# Side-chain changes in a minibinder against ErpK

The starting design is a 70-residue, three-helix minibinder that lies against a largely helical stretch of the ErpK protein from Clostridia.

Target sequence: MARTRKTSREALEEKIEKAEADVIAAKKKYDQATANLKELLDKRDAIRKEEILSAVVKSGRSYEEIMNFLNAGSDGEKTEK

Starting design: SEEGLRKLGGKSLEKIGRAVERAFERSNNEVIRIYKNAGGSLMRAHRRAKRVQRRMDEAIAAFLEFLESA

Folding the sequences together gives this model.
Amino acid sequence: MARTRKTSREALEEKIEKAEADVIAAKKKYDQATANLKELLDKRDAIRKEEILSAVVKSGRSYEEIMNFLNAGSDGEKTEK
Amino acid sequence: SEEGLRKLGGKSLEKIGRAVERAFERSNNEVIRIYKNAGGSLMRAHRRAKRVQRRMDEAIAAFLEFLESA
């Protein structure tokens, strides 16, 4: 008839387990926010790419001039991958 | 412009686009890596990530200025 009484130690252990679960959930939320940031950066860059390519076409510069500029700048920054 | 497009050709423009895209991807991947590897200071990670973004913004501005100087 008497139900099992929860000890002080058992109550604390339950709180610890809850807190551990909350830590894991917070990490998942952080990772989701980081993924959302990546998605937004990619969308912005798609817009920026189109604007840059339009400016390339309007510039009248040759392919060699453009690639020389990009490669000279990328020797210190943009040559990778 | 139609003349600018004719001078470059479609394949040349595509190659330029890929080069720009790769530079963007490299910059964005570094930003994301900074956040994913953030240890005990998210504010330091944020400042570092903003520095990466600022460097890309400056590179874009320099390229646009080069294009406009033609």
């Amino acid at each position: 008839m008497a139900r099992t009484r929860k000890t002080s130690r058992e109550a604390l252990e339950e709180k610890i387990e809850k807190a551990e679960a909350d830590v894991i959930a917070a990490k998942k939320k952080y990772d989701q926010a980081t993924a959302n940031l990546k998605e937004l950066l990619d969308k912005r860059d798609a817009i920026r790419k189109e604007e840059i390519l339009s400016a390339v076409v309007k510039s009248g510069r040759s392919y060699e001039e453009i690639m020389n500029f990009l490669n000279a700048g990328s020797d210190g920054e943009k040559t990778e991958k | 412009s139609e003349e600018g497009l004719r001078k470059l050709g479609g394949k040349s423009l595509e190659k330029i686009g890929r080069a720009v895209e790769r530079a963007f991807e490299r910059s964005n991947n570094e930003v994301i890596r900074i956040y994913k590897n953030a240890g005990g200071s998210l504010m330091r990670a944020h400042r570092r990530a903003k520095r990466v973004q600022r460097r890309m913004d400056e590179a874009i501005a320099a390229f646009l200025e080069f294009l406009e100087s033609a």

Binder helix 1 sits near target Tyr63, and helix 2 runs from there past target Ile52 and Leu41 to Tyr30. Helix 3 returns alongside it, forming a salt bridge with target Arg48 and ending at the loop around target Arg61. All structures and binding changes described here are computed predictions, not experimental observations. Each design is made from, and compared with, the best one so far, called the parent.

## Y35R

The likely result of Y35R is a large loss of affinity. In the parent, binder Tyr35 rests against target Leu37 and makes a backbone hydrogen bond to target Tyr30. With arginine, the complex cannot be placed reliably, so the new contacts are unknown. A flexible, charged chain is plausibly a poor substitute for a ring lying against leucine.

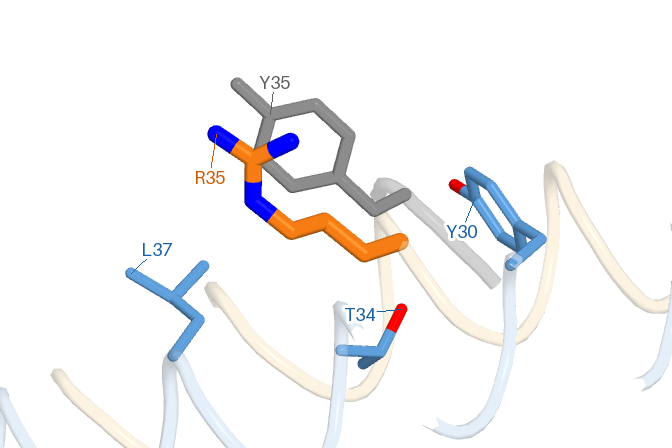
Y35R near target Tyr30, Thr34 and Leu37, with the old side chain in gray, the new one in orange and target residues in blue. The close-ups each come from a single predicted structure, whose polar contacts are dashed; the text counts only contacts that most of the models share.

## G4T

In silico, G4T should lower affinity. Gly4 in binder helix 1 only grazes target Val57, whereas threonine contacts target Gly60. Elsewhere, binder Leu13 loses target Leu53. The β-branched side chain may shift this end of the binder, although the contacts do not establish a cause.

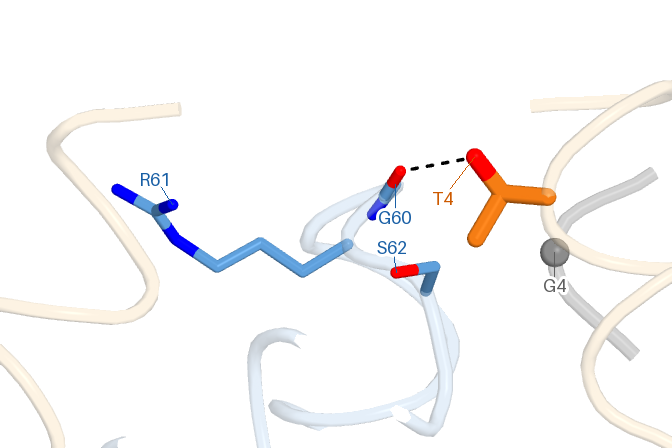
G4T near target Gly60, Arg61 and Ser62, with the old binder laid onto the new pose.

## V20S

Relative to the parent, predicted binding deteriorates sharply with V20S. Val20 in binder helix 2 lies against target Ile52, and the serine design has no dependable pose. Serine is smaller and polar, so it probably leaves this hydrophobic part of the target poorly covered.

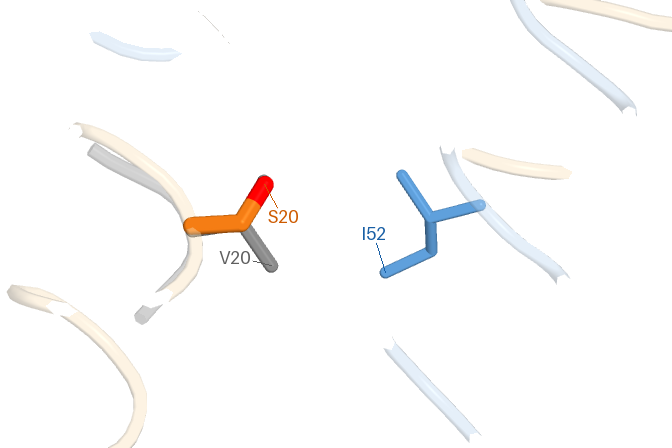
V20S beside target Ile52.

## N28T

Applied to this binder, N28T is predicted to benefit binding. Like asparagine, threonine at this helix 2 position contacts target Leu41 and hydrogen-bonds to target Asp45. Binder Val31 now reaches Leu41 as well. Threonine may suit the boundary between a nonpolar and an acidic residue because it offers both a methyl group and a hydroxyl. This design becomes the parent.

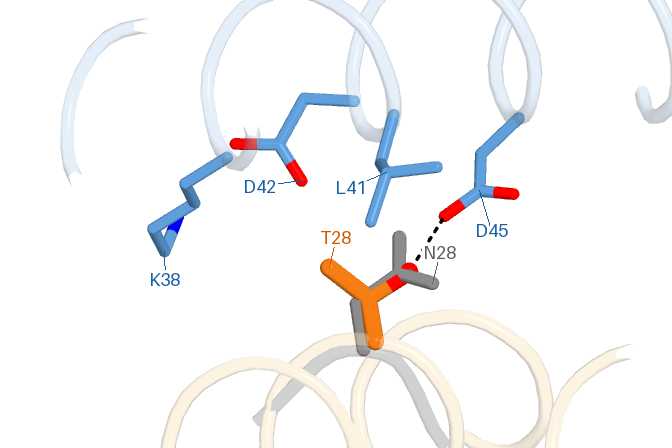
N28T among target Lys38, Leu41, Asp42 and Asp45.

## F63Y

F63Y probably costs affinity. Phe63 in binder helix 3 sits in a hydrophobic cluster of target Ile52, Val56, Ile66, Phe69 and Leu70. Tyrosine loses Val56 and Ile66, although binder Leu64 picks up Ile52. The added hydroxyl is likely hard to accommodate in such nonpolar surroundings, which may displace the ring.

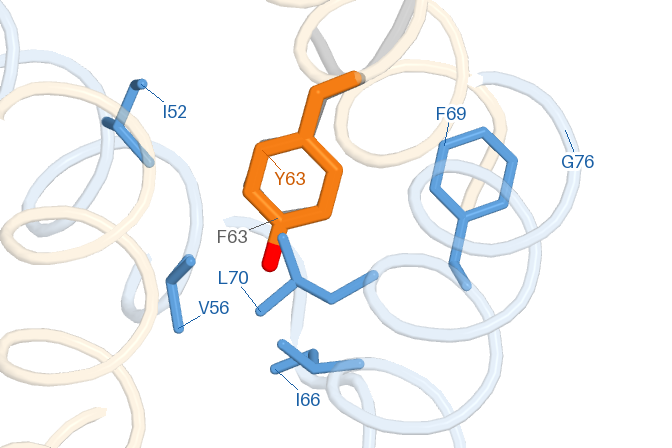
F63Y with target Ile52, Val56, Ile66, Phe69, Leu70 and Gly76.

## V20F+R26K+F63I+L67A

By calculation, V20F+R26K+F63I+L67A should lower affinity greatly. Binder Ile63 retains only target Phe69 and Leu70 from the cluster, and binder Ala67 keeps target Ala55 but gives up Val56 and Ser59. Binder Phe20 stays on target Ile52 and exchanges Lys49 for Leu70, while position 26 has no lasting contact with either side chain.

Binder Lys7, Glu21 and Leu64 gain contacts, but binder Ile16 loses target Val56. That valine is thus uncovered from several sides, a plausible cause of the decline, though no one mutation can be singled out.

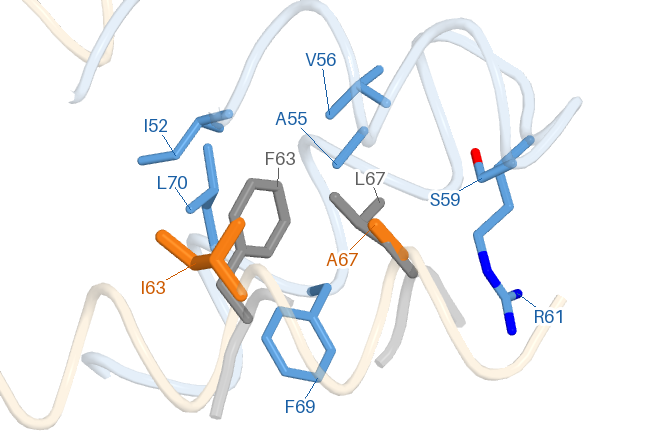
F63I and L67A with target Ile52, Ala55, Val56, Ser59, Arg61, Phe69 and Leu70.

## K15R

Modelled binding weakens with K15R. Both lysine and arginine at this binder helix 2 position lie against target Tyr63, and both are positively charged. The contacts do not explain the difference.

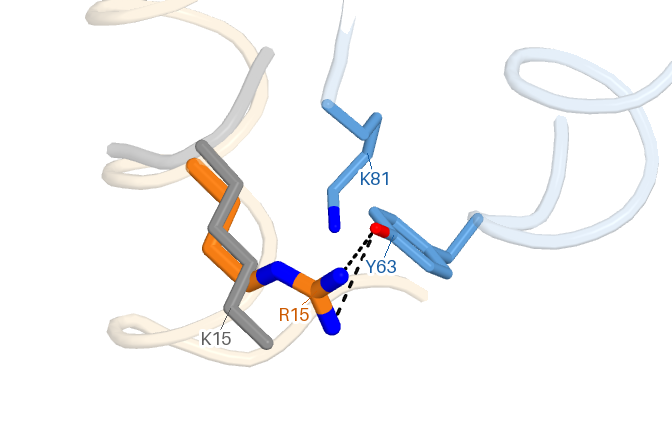
K15R near target Tyr63 and Lys81.

## T28I+E30V+V31I+L67E

T28I+E30V+V31I+L67E is predicted to be highly detrimental to binding. In the parent, binder Thr28 and Val31 share target Leu41, binder Leu67 covers target Ala55, Val56 and Ser59, and binder Glu30 has no persistent partner. The new design gives no trustworthy pose. Isoleucine cannot supply a side-chain hydrogen bond to target Asp45, and glutamate brings charge to a mostly nonpolar patch. Either could contribute, but their effects are not separated.

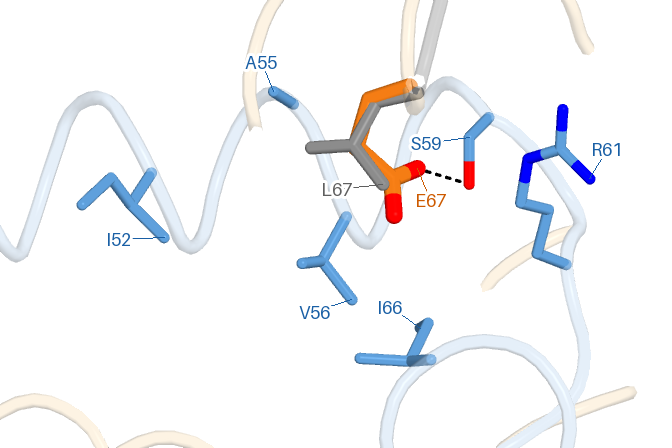
L67E with target Ile52, Ala55, Val56, Ser59, Arg61 and Ile66.

## A62K

A62K most likely brings a large drop in affinity. Ala62 in binder helix 3 just brushes target Phe69, and lysine adds only a marginal contact with target Glu77. Such faint contacts do not account for the result. A long, charged side chain next to binder Phe63 might disturb local packing, but this is conjecture.

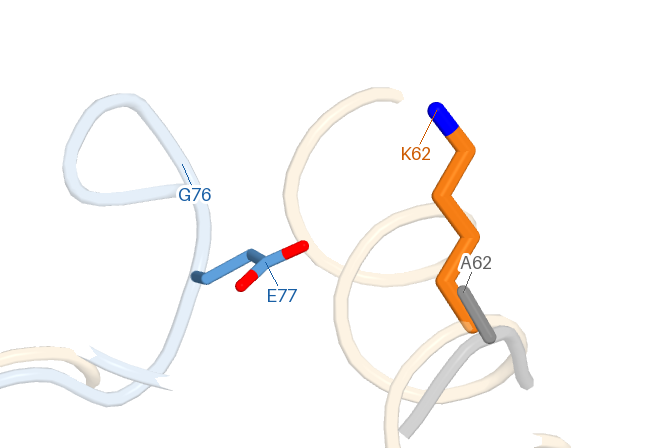
A62K near target Gly76 and Glu77.

## K7R+S12G+F24L+M43R

In silico, K7R+S12G+F24L+M43R should raise affinity. Arg7 in binder helix 1 hydrogen-bonds to the backbone of target Gly60, where lysine had no stable contact. Binder Leu24 keeps the phenylalanine's contacts with target Asp45, Arg48 and Lys49 but not Ile52. Glycine at binder position 12 loosens the contact with target Tyr63, and position 43 remains without a regular partner.

Elsewhere, binder Glu21 packs more closely against target Lys49, and binder Leu13 loses target Leu53. The new hydrogen bond may help secure helix 1, but the gain can be credited only to the set. This design becomes the parent, carrying all four mutations along with N28T.

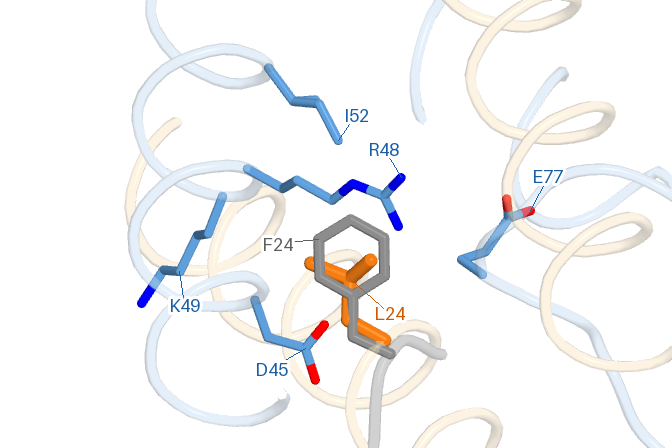
F24L with target Asp45, Arg48, Lys49, Ile52 and Glu77.

## G17A

Predicted binding is essentially unchanged by G17A. Gly17 in binder helix 2 skims target Lys49 and Leu53, and alanine makes a firmer contact with Leu53. There appears to be room for a methyl group but little to gain from it, so the parent is retained.

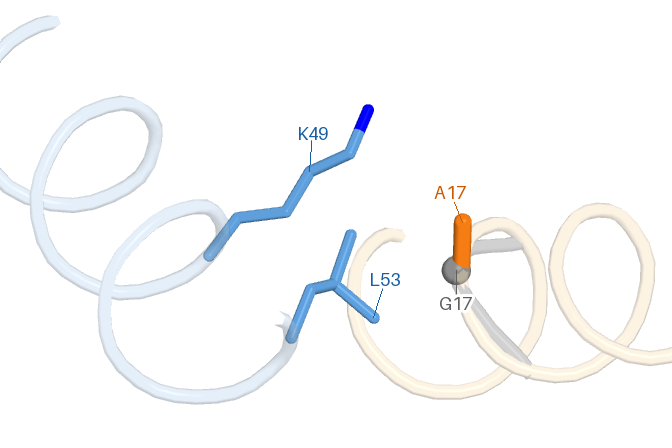
G17A near target Lys49 and Leu53.

## S41R

S41R is predicted to be detrimental to binding. Binder position 41 lies in the loop before helix 3, and neither side chain engages the target consistently, so the contacts offer no explanation. Serine often caps the start of a helix, and any such role could be lost with arginine.

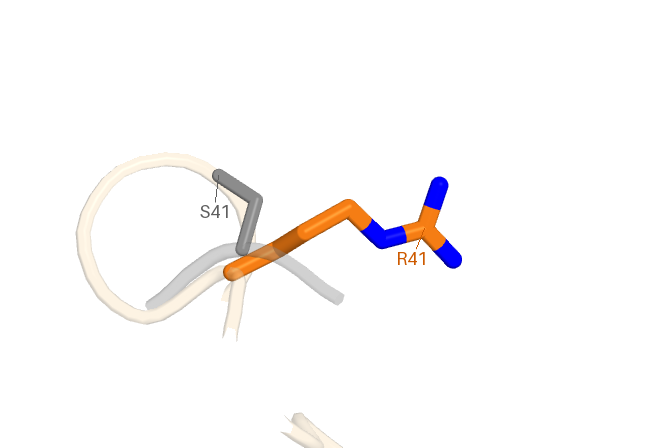
S41R, with no target residue close enough to be drawn.

## E21P+A23D+E25A+I60Y

The probable outcome of E21P+A23D+E25A+I60Y is a steep loss of affinity. Binder Pro21 still touches target Lys49 but cannot form the glutamate's salt bridge, and proline tends to distort a helix. Binder Tyr60 keeps the isoleucine's contacts with target Arg48 and Ile52 and adds a hydrogen bond to target Glu51. Binder positions 23 and 25 make little or no contact before or after.

Binder Leu8, Leu64 and Phe66 gain contacts, while binder Val20, Gln53 and Phe63 lose target Lys49, Arg44 and Val56, respectively. The interface appears to rearrange, and the added hydrogen bond does not offset the combined cost.

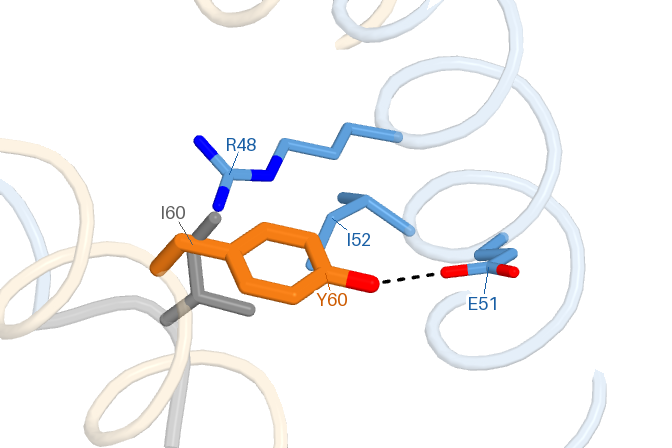
I60Y with target Arg48, Glu51 and Ile52.

## V20T+E21D+S27D+A38L

According to the calculation, V20T+E21D+S27D+A38L should weaken binding severely. In the parent, binder Val20 contacts target Lys49 and Ile52, and binder Glu21 pairs with Lys49. Binder Ser27 has no settled contact, and Ala38 lies at the fringe of target Tyr30. The new design's pose is too uncertain to interpret. A hydroxyl at position 20 would be unfavorable if it acts as in V20S, and aspartate has less reach than glutamate, but neither mutation is isolated here.

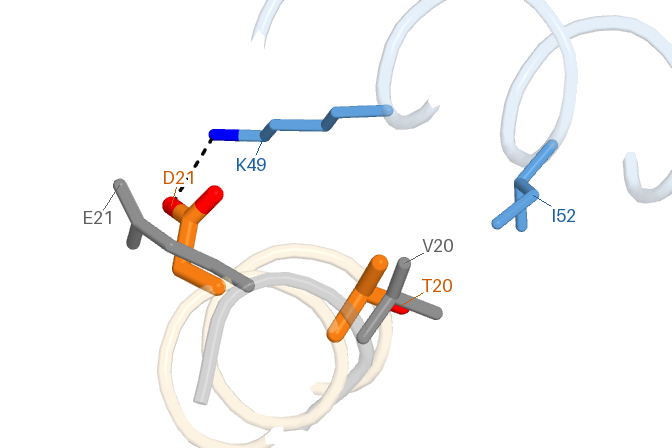
V20T and E21D near target Lys49 and Ile52.

## L24N

Against the parent, modelled binding falls markedly with L24N. Leu24 in binder helix 2 spans target Asp45, Arg48 and Lys49. Asparagine stays against Asp45 and hydrogen-bonds to its backbone, but loses the other two. Although these target residues are charged, the arginine and lysine have long aliphatic stems, which leucine or the earlier phenylalanine probably covers better than a small amide does.

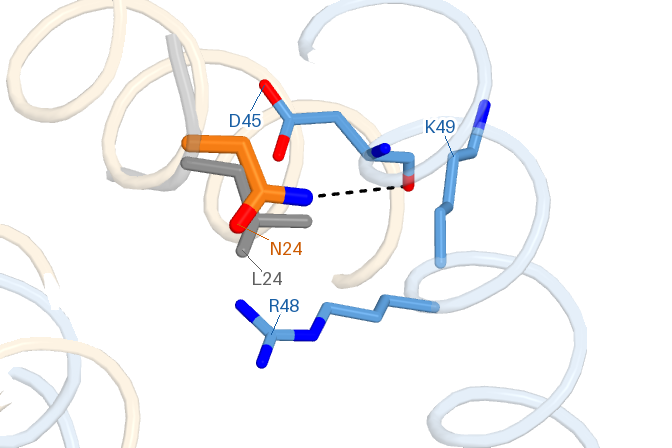
L24N with target Asp45, Arg48 and Lys49.

## L5E

L5E is predicted to be neutral for binding. Leu5 in binder helix 1 touches target Val57, and glutamate does not maintain that contact. Binder Leu8 and Leu13 also contact Val57 in the parent, which may make Leu5 dispensable. The mutation is not carried forward.

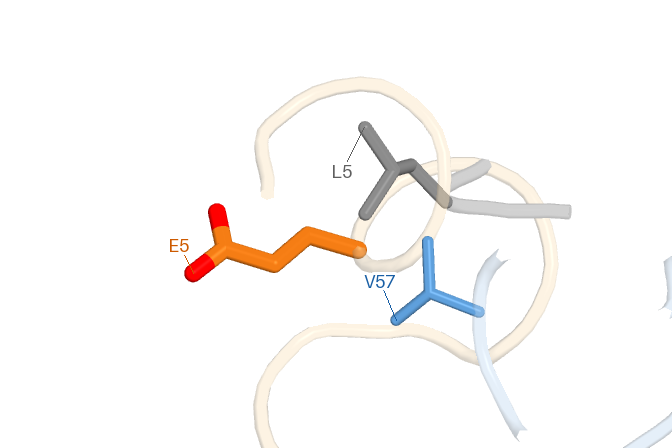
L5E near target Val57.

## R26Q+R55K+D57Y+A70S

R26Q+R55K+D57Y+A70S probably makes no real difference to affinity. Binder Tyr57 only grazes target Arg48, with which the aspartate formed a salt bridge, and binder Phe66 loses target Glu65. Binder positions 26 and 55 have no sustained contact in either design, and position 70 stays at the edge of target Arg61. The salt bridge seems expendable in this combination, although compensation by the other mutations cannot be excluded. The parent is retained.

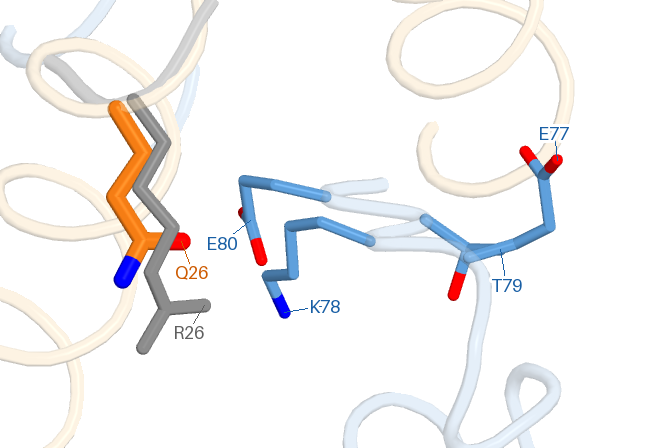
R26Q near target Glu77, Lys78, Thr79 and Glu80.

## The best design

The best design overall is K7R+S12G+F24L+N28T+M43R. It has a confidently modelled interface and is predicted to bind far better than the starting design.

Final sequence: SEEGLRRLGGKGLEKIGRAVERALERSTNEVIRIYKNAGGSLRRAHRRAKRVQRRMDEAIAAFLEFLESA

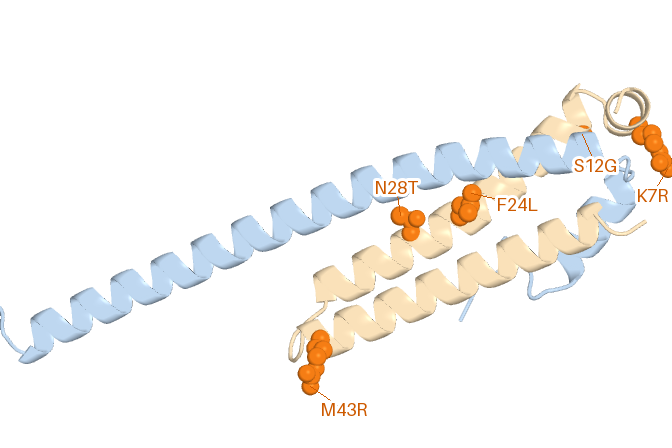
The final complex, with the target in pale blue, the binder in pale orange and the side chains that differ from the start as orange spheres.

## What ErpK wants from a binder

The predictions favor nonpolar coverage of the target surface around Ile52, Val56, Ile66, Phe69 and Leu70. Binder Phe63 reaches across this cluster and is preferred to tyrosine, while binder Ile16, Val20, Ile60 and Leu67 cover the surrounding surface. Farther along helix 2, they favor a hydrophobic side chain at binder position 24 over the stems of target Arg48 and Lys49. Threonine at position 28 suits target Leu41 and Asp45, and tyrosine is preferred to arginine at position 35, against target Leu37.

The best design also pairs binder Glu21 with target Lys49 and binder Arg7 with the backbone of target Gly60, though neither interaction is tested alone. Binder positions 5 and 17 tolerate the mutations tried, as does position 57 in combination.

The predictions argue most strongly against small polar residues at binder positions 20 and 24, arginine at 35 and lysine at 62. They also disfavor threonine at 4 and arginine at 15 and 41. An added hydrogen bond is not expected to help when it comes at the expense of hydrophobic packing.